The target is a DUF968 domain-containing protein from Sphingomonas.

Target sequence: MKSAKADAGLRCRQHLQWIRGHVCAVCGTRGDEANKIEAAHVRRAANSGVSIKPSDAYTVPLCAACHRESHRGEKSFEAKNNVDLMAIAQGLYRKSPHRLNLADPWGA

Starting nanobody binder, numbered sequentially along the chain: QLQLVESGGGLVQAGGSMRLSCAASGTIIDYVIGWHRQAPGKQRELVALIFGRRLTYDDSVKGRFTISRDNTKNTVYLQMNSLKVEDTAVYYCAAEDLWEPGVEYWGQGTQVTVSS

Here is the predicted structure of the unmutated complex.
């Protein structure tokens, strides 16, 4: 019997790299050397039990500036910018060429 | 494939105004749309971006240029006021796909010439 605590399908480095190839999901910049596009985890997804870091499926592309701002408060950041980071992460996960390496957190 | 066609360029006196249009062949909601320009002998530079409700401008045009869009006409505009001779360039409309990394589309460009 497999352990209910198994972390299979939570991390995928290729998915994160694919995310970093996108424009910033908030401001649309392609980024540059000083303001790179980062794979930002949707922080509110972290509270599904004992895990502090959400699955890599819950990532969105944010430039460094937007990513720093989001760390000051994710819900206020979303309200200020009129974005839904969870919805964006879901859409990108569904399009990812690497999605089969990540357990589907929105499973149907 | 998204196709972009710029229009509205031409000759204008310094201090004048001009509006550029970028007509897209389909819905623009899933794209980051921008205006870029390239002056003679210079590299192409970003002028303005529109993405959702967020607008971004190069510092050299802030307060003078306004980017806007009409989603029902699939068209993006660049209103240029208080034009200066240094605004003389070919202006390009560009679209970057929100969902597919590295996918971008460019218009053919429209010449803007500001005379003193």

Every structure described here, and every gain, loss or tie, is computed rather than measured.

Binder residue E104, in CDR3, only grazes target R30. Could you tell me whether E104→R improves predicted affinity?

Prediction: Yes, affinity improves, and this mutant becomes the parent sequence. R104 lies against target R30 despite their shared positive charge. The added packing may outweigh the repulsion, but the contacts do not clearly explain the gain.

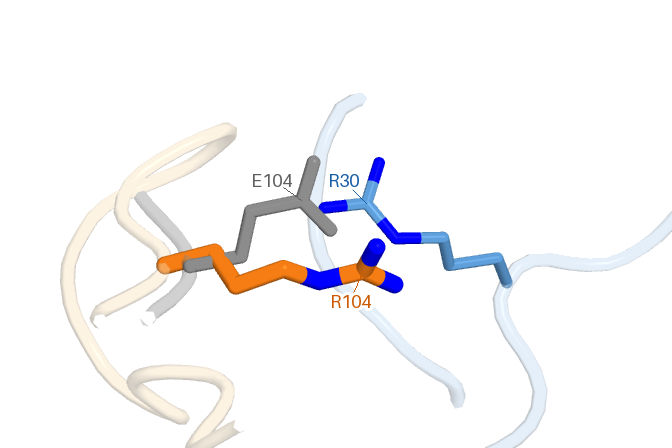
E104→R beside target R30, with the old side chain gray, the new one orange and target residues blue. Here and below, any dashes link polar atoms that lie close in one sampled model; the discussion ignores those that don't recur across predictions.

In CDR2, binder F51 covers target A25, V26, C27 and G28. How does F51→M stack up against the parent sequence?

Prediction: Roughly level, so F51 stays. Methionine reaches only target A25 and V26, suggesting that a flexible hydrophobic group can serve without covering the whole stretch.

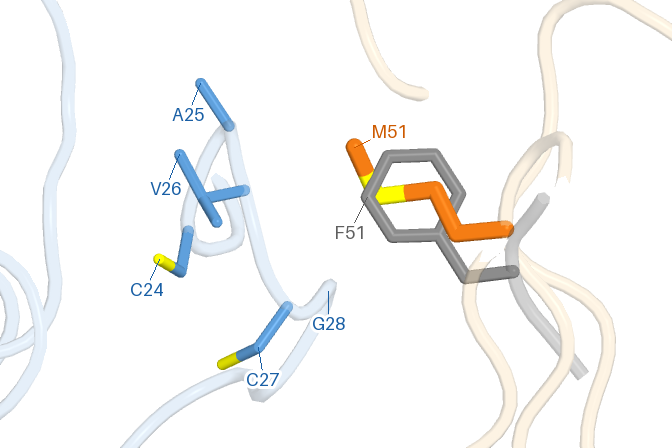
F51→M with target C24 through G28.

Binder V32, in CDR1, rests on target G28. Verdict on V32→A?

Prediction: Beneficial, and carried forward. A32 still touches G28, while binder L49 now meets target G28 and T29, and binder G102 gains a backbone-to-backbone hydrogen bond with target G21. The smaller side chain probably lets the two surfaces settle closer.

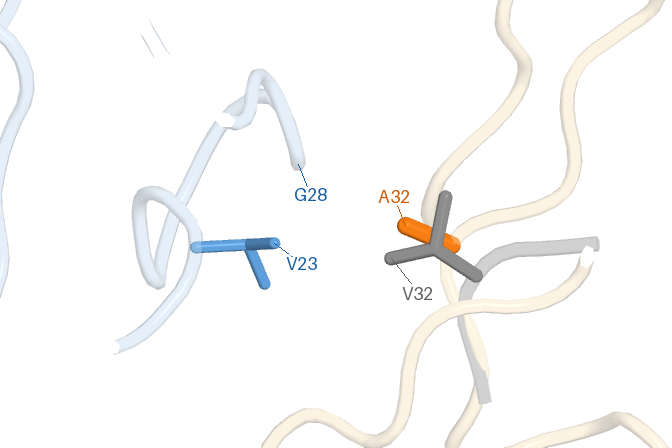
V32→A with target V23 and G28.

Binder L49, in CDR2, now sits against target G28 and T29. Does L49→K raise predicted affinity?

Prediction: No, affinity drops sharply, and the parent sequence keeps L49. The mutant cannot be placed reliably on the target. Burying a charge where leucine fits against the loop is a plausible cost.

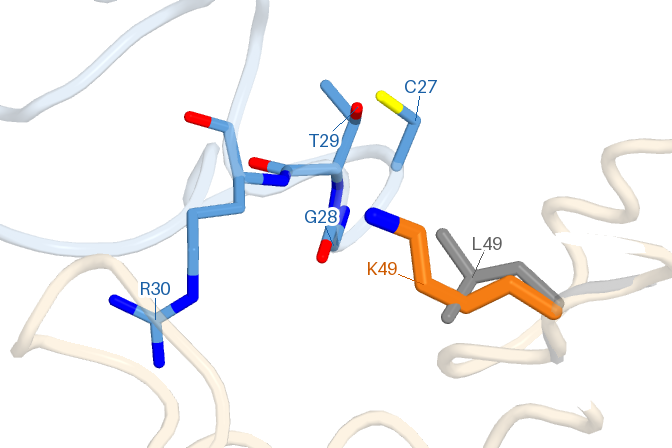
L49→K laid onto the parent's pose, with target C27 through R30.

In CDR3, binder W99 contacts target I88, G91, L92 and K95, and its backbone hydrogen-bonds to target H22. How does W99→E compare with the parent sequence?

Prediction: Far behind it, so W99 stays. No dependable binding arrangement emerges. Glutamate likely suits this mostly nonpolar helix face poorly, offering a charge in place of a broad ring.

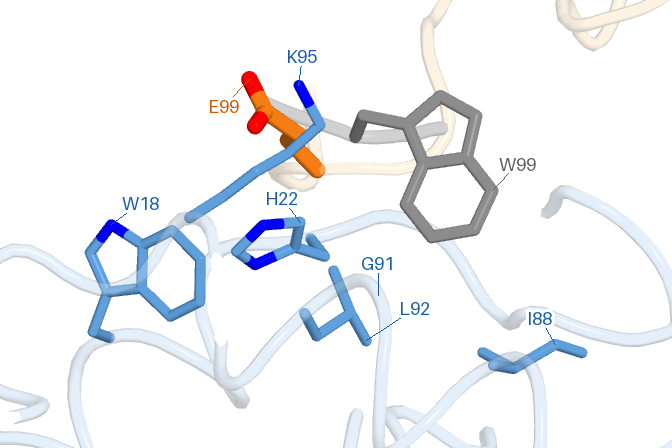
W99→E laid onto the parent's pose, with target W18, H22, I88, G91, L92 and K95.

Verdict on W99→L, which offers that same target helix an aliphatic side chain instead of the indole?

Prediction: Strongly detrimental, again with no trustworthy placement, and W99 is retained. Hydrophobicity alone seems insufficient. Together, the two mutants suggest that the size and flat shape of tryptophan matter.

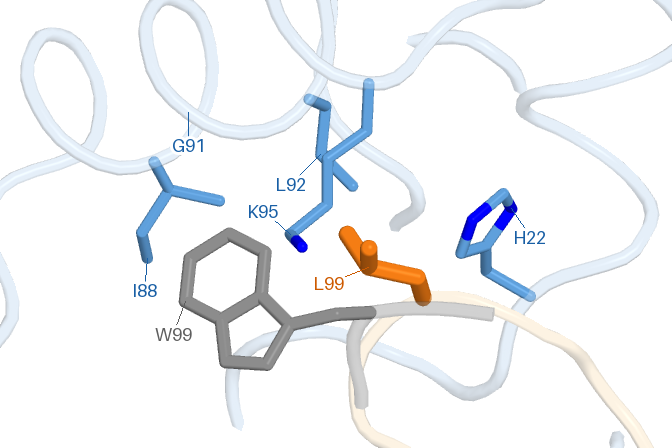
W99→L laid onto the parent's pose, with target H22, I88, G91, L92 and K95.

Binder P101, in CDR3, nestles against target W18, G21 and H22. Would you expect P101→A to improve affinity?

Prediction: No, affinity falls steeply, and P101 stays. The mutant's position on the target is uncertain. Proline's ring probably supplies both a packing surface and a restraint on the loop, and alanine gives up much of each.

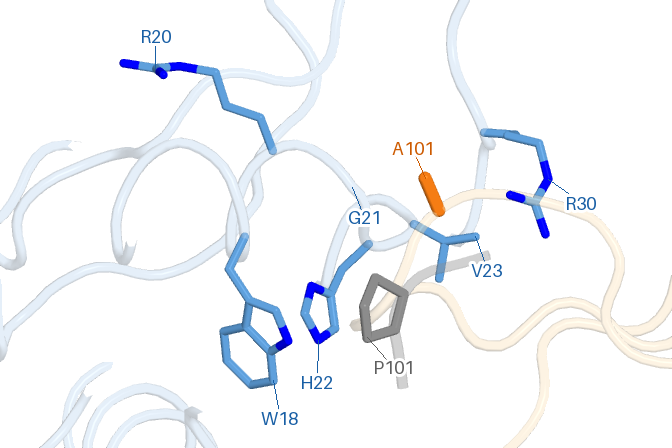
P101→A laid onto the parent's pose, with target residues including W18, G21 and H22.

Binder A32 meets target G28 from CDR1. Where does A32→Q stand against the parent sequence?

Prediction: Far behind, so alanine remains. The model finds no convincing complex. A long polar side chain presumably lacks room at a spot where alanine is already preferred to valine.

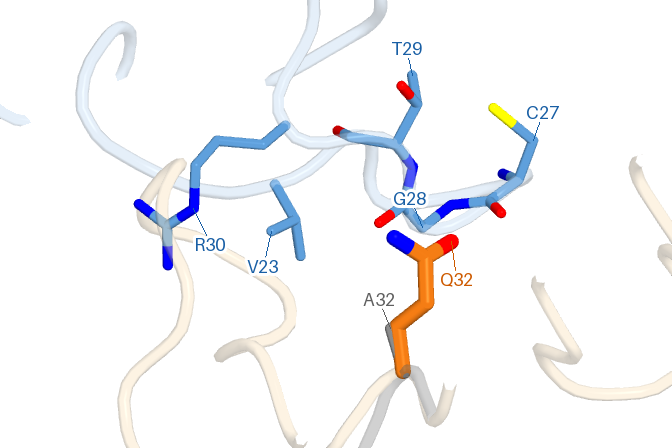
A32→Q laid onto the parent's pose, with target V23 and C27 through R30.

Binder D97, in CDR3, makes only glancing contact with target V23. Verdict on D97→S?

Prediction: Beneficial, and it joins the parent sequence. Serine is just as peripheral, but binder L98 gains contact with target I88. The hydrogen bonds from binder W99 to target H22 and from binder G102 to target G21 are lost. The effect may be an indirect adjustment of CDR3, though these mixed changes do not settle the cause.

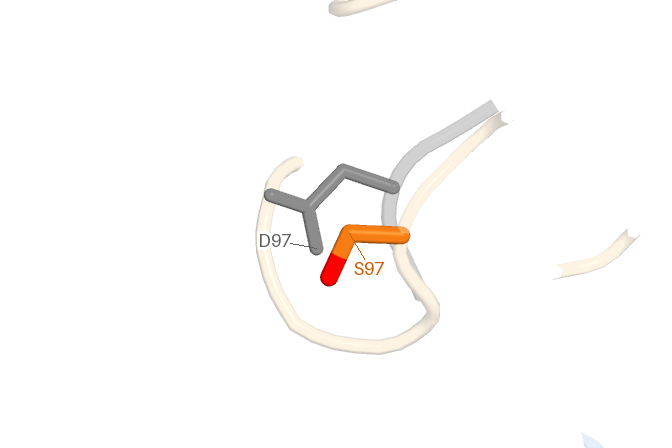
D97→S, with no target residue near enough to be drawn.

Back in CDR1, binder A32 still rests on target G28. Does A32→L improve predicted affinity?

Prediction: No, affinity drops greatly, and A32 is kept. Leucine touches G28, but binder L49 loses that contact, and binder F51 loses target A25 and V26. Extra bulk appears to prop the surfaces apart, consistent with valine and glutamine also trailing alanine.

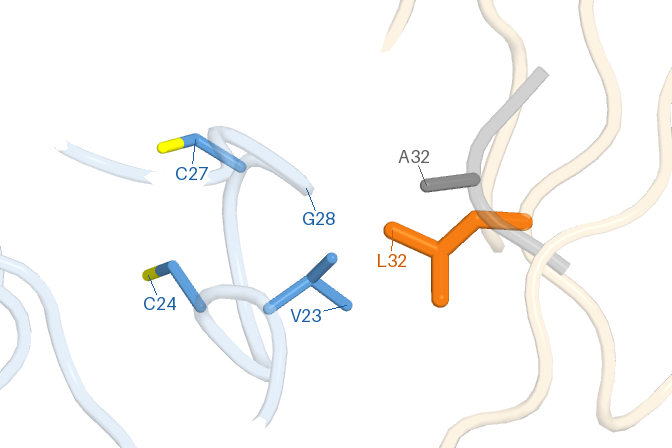
A32→L with target V23, C24, C27 and G28.

Binder L98, in CDR3, lies against target A25 and I88. How does L98→Q measure up to the parent sequence?

Prediction: Far behind it, with no reliable bound structure, so L98 stays. Glutamine is similar in size, but its amide probably finds no hydrogen-bonding partner between these nonpolar side chains.

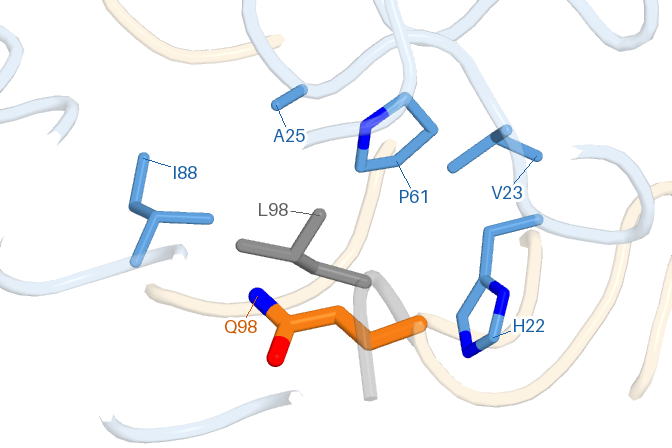
L98→Q laid onto the parent's pose, with target H22, V23, A25, P61 and I88.

The ring of binder F51 spans target A25 through G28. Verdict on F51→Y?

Prediction: Severely detrimental, and F51 remains. How the mutant would dock is unresolved. Since methionine is tolerated, the likely problem is the added hydroxyl, which may be crowded or buried without a partner.

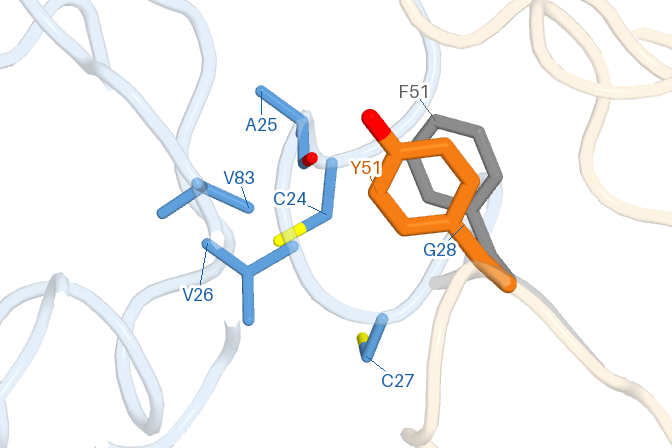
F51→Y laid onto the parent's pose, with target C24 through G28 and V83.

In CDR2, binder R54 leans on target V26 and C27, forms a salt bridge with E69 and hydrogen-bonds to N81. Can you say whether R54→K improves predicted affinity?

Prediction: No, affinity drops, so R54 stays. Lysine touches target V26, C27 and N81 and keeps the hydrogen bond, but the salt bridge disappears, as does binder L98's contact with target I88. Positive charge alone apparently cannot stand in for arginine's branched, planar tip.

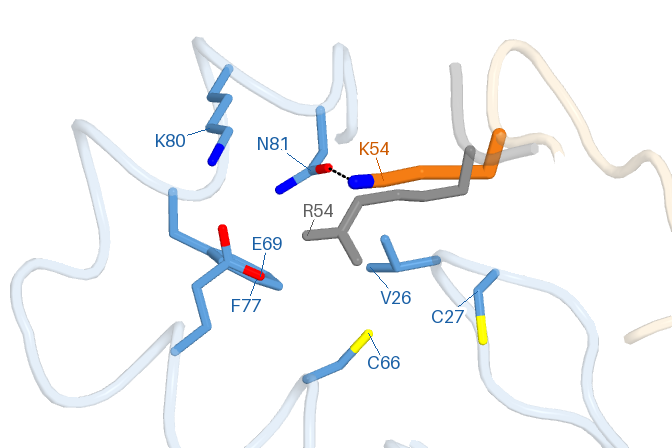
R54→K with target residues including V26, C27, E69 and N81.

Its neighbour, binder R53, hydrogen-bonds to the backbone of target A79 and K80 and touches N81 and N82. How does R53→N fare against the parent sequence?

Prediction: Roughly level, and the parent is unchanged. Asparagine keeps the bond to target K80 and the contact with N81, while binder L98 loses target I88. Arginine's additional contacts seem to contribute little.

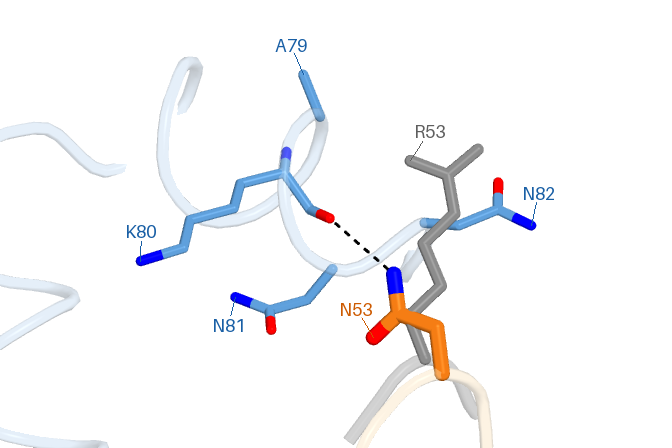
R53→N with target A79 through N82.

Binder E96, in CDR3, contacts target V23 and R30 and forms a salt bridge with the latter. Verdict on E96→D?

Prediction: Beneficial, and carried forward. Aspartate touches both residues without the salt bridge. Binder W99 regains its backbone hydrogen bond to target H22, while binder L98 loses target I88. The shorter side chain may let CDR3 seat more comfortably, outweighing the lost ion pair.

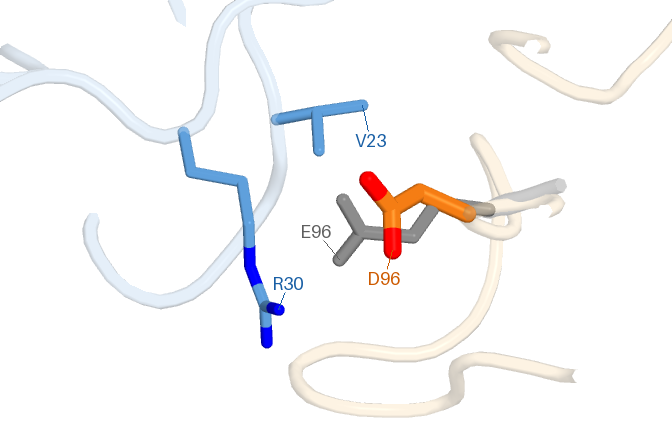
E96→D with target V23 and R30.

Binder R54 still engages target V26, C27, E69 and N81. Is R54→N expected to improve affinity?

Prediction: No, affinity is steady, and R54 is kept. Asparagine preserves the packing against target V26 and C27 and the bond to N81, and adds a hydrogen bond to the V26 backbone. The salt bridge goes, as does binder R53's contact with target N81. The backbone bond, which lysine lacks, may make up the difference.

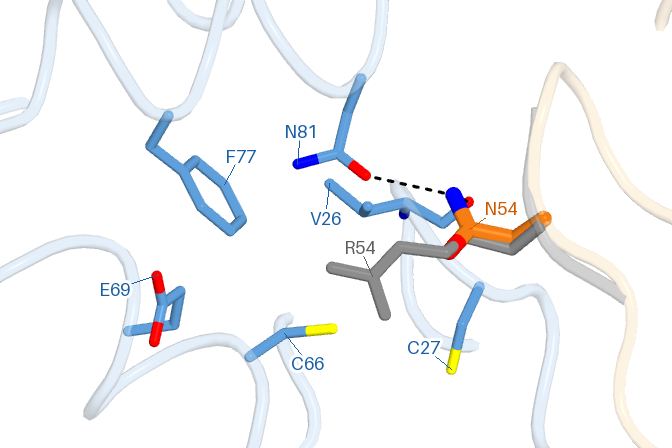
R54→N with target residues including V26, C27, E69 and N81.

Binder R53 still bonds to the backbone of target A79 and K80 and lies along N81 and N82. How does R53→Q stack up against the parent sequence?

Prediction: About even, so R53 stays. Glutamine retains only the contact with target N82. As with asparagine, shedding contacts costs little, perhaps because water readily replaces them.

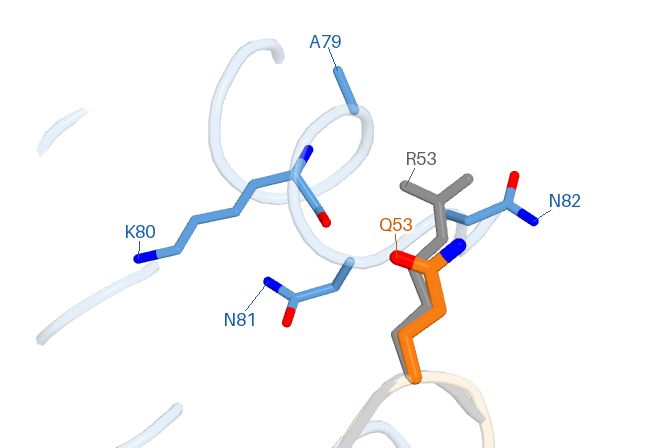
R53→Q with target A79 through N82.

The best design overall is V32→A + E96→D + D97→S + E104→R. It is predicted to bind far better than the starting nanobody, and its interface is modelled with confidence.

Final sequence: QLQLVESGGGLVQAGGSMRLSCAASGTIIDYAIGWHRQAPGKQRELVALIFGRRLTYDDSVKGRFTISRDNTKNTVYLQMNSLKVEDTAVYYCAADSLWEPGVRYWGQGTQVTVSS

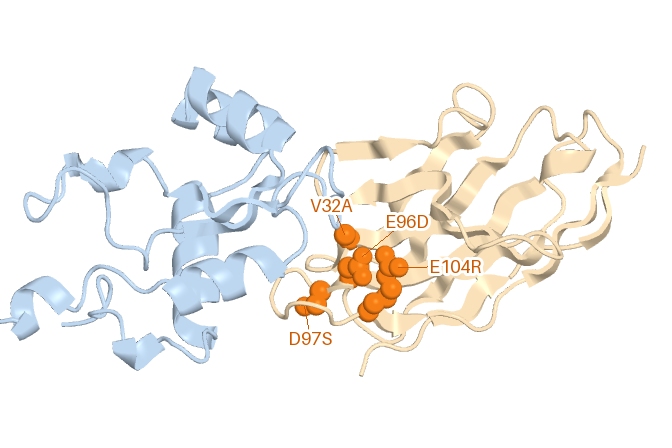
The whole final complex, with the target pale blue, the binder pale orange and the side chains that differ from the start as orange spheres.

The predictions favor a binder that fits closely over the target loop from H22 to R30 and brings nonpolar surface to the neighbouring helices. In CDR3, that means L98 against target A25, the broad ring of W99 against target I88, G91, L92 and K95, and P101 against target W18, G21 and H22. Over target A25 to T29, they favor a small residue at binder position 32, leucine at 49, and phenylalanine or methionine at 51.

Around this core, the preferred binder residues are D96, S97 and R104, choices that simple charge pairing would not suggest. Position 54 does better with arginine or asparagine than with lysine, while 53 accepts arginine, asparagine or glutamine. The changes predicted to cost most, and so the ones to avoid, are bulk at 32, a charged or polar group at 49, 51 or 98, and loss of the rings at 99 and 101.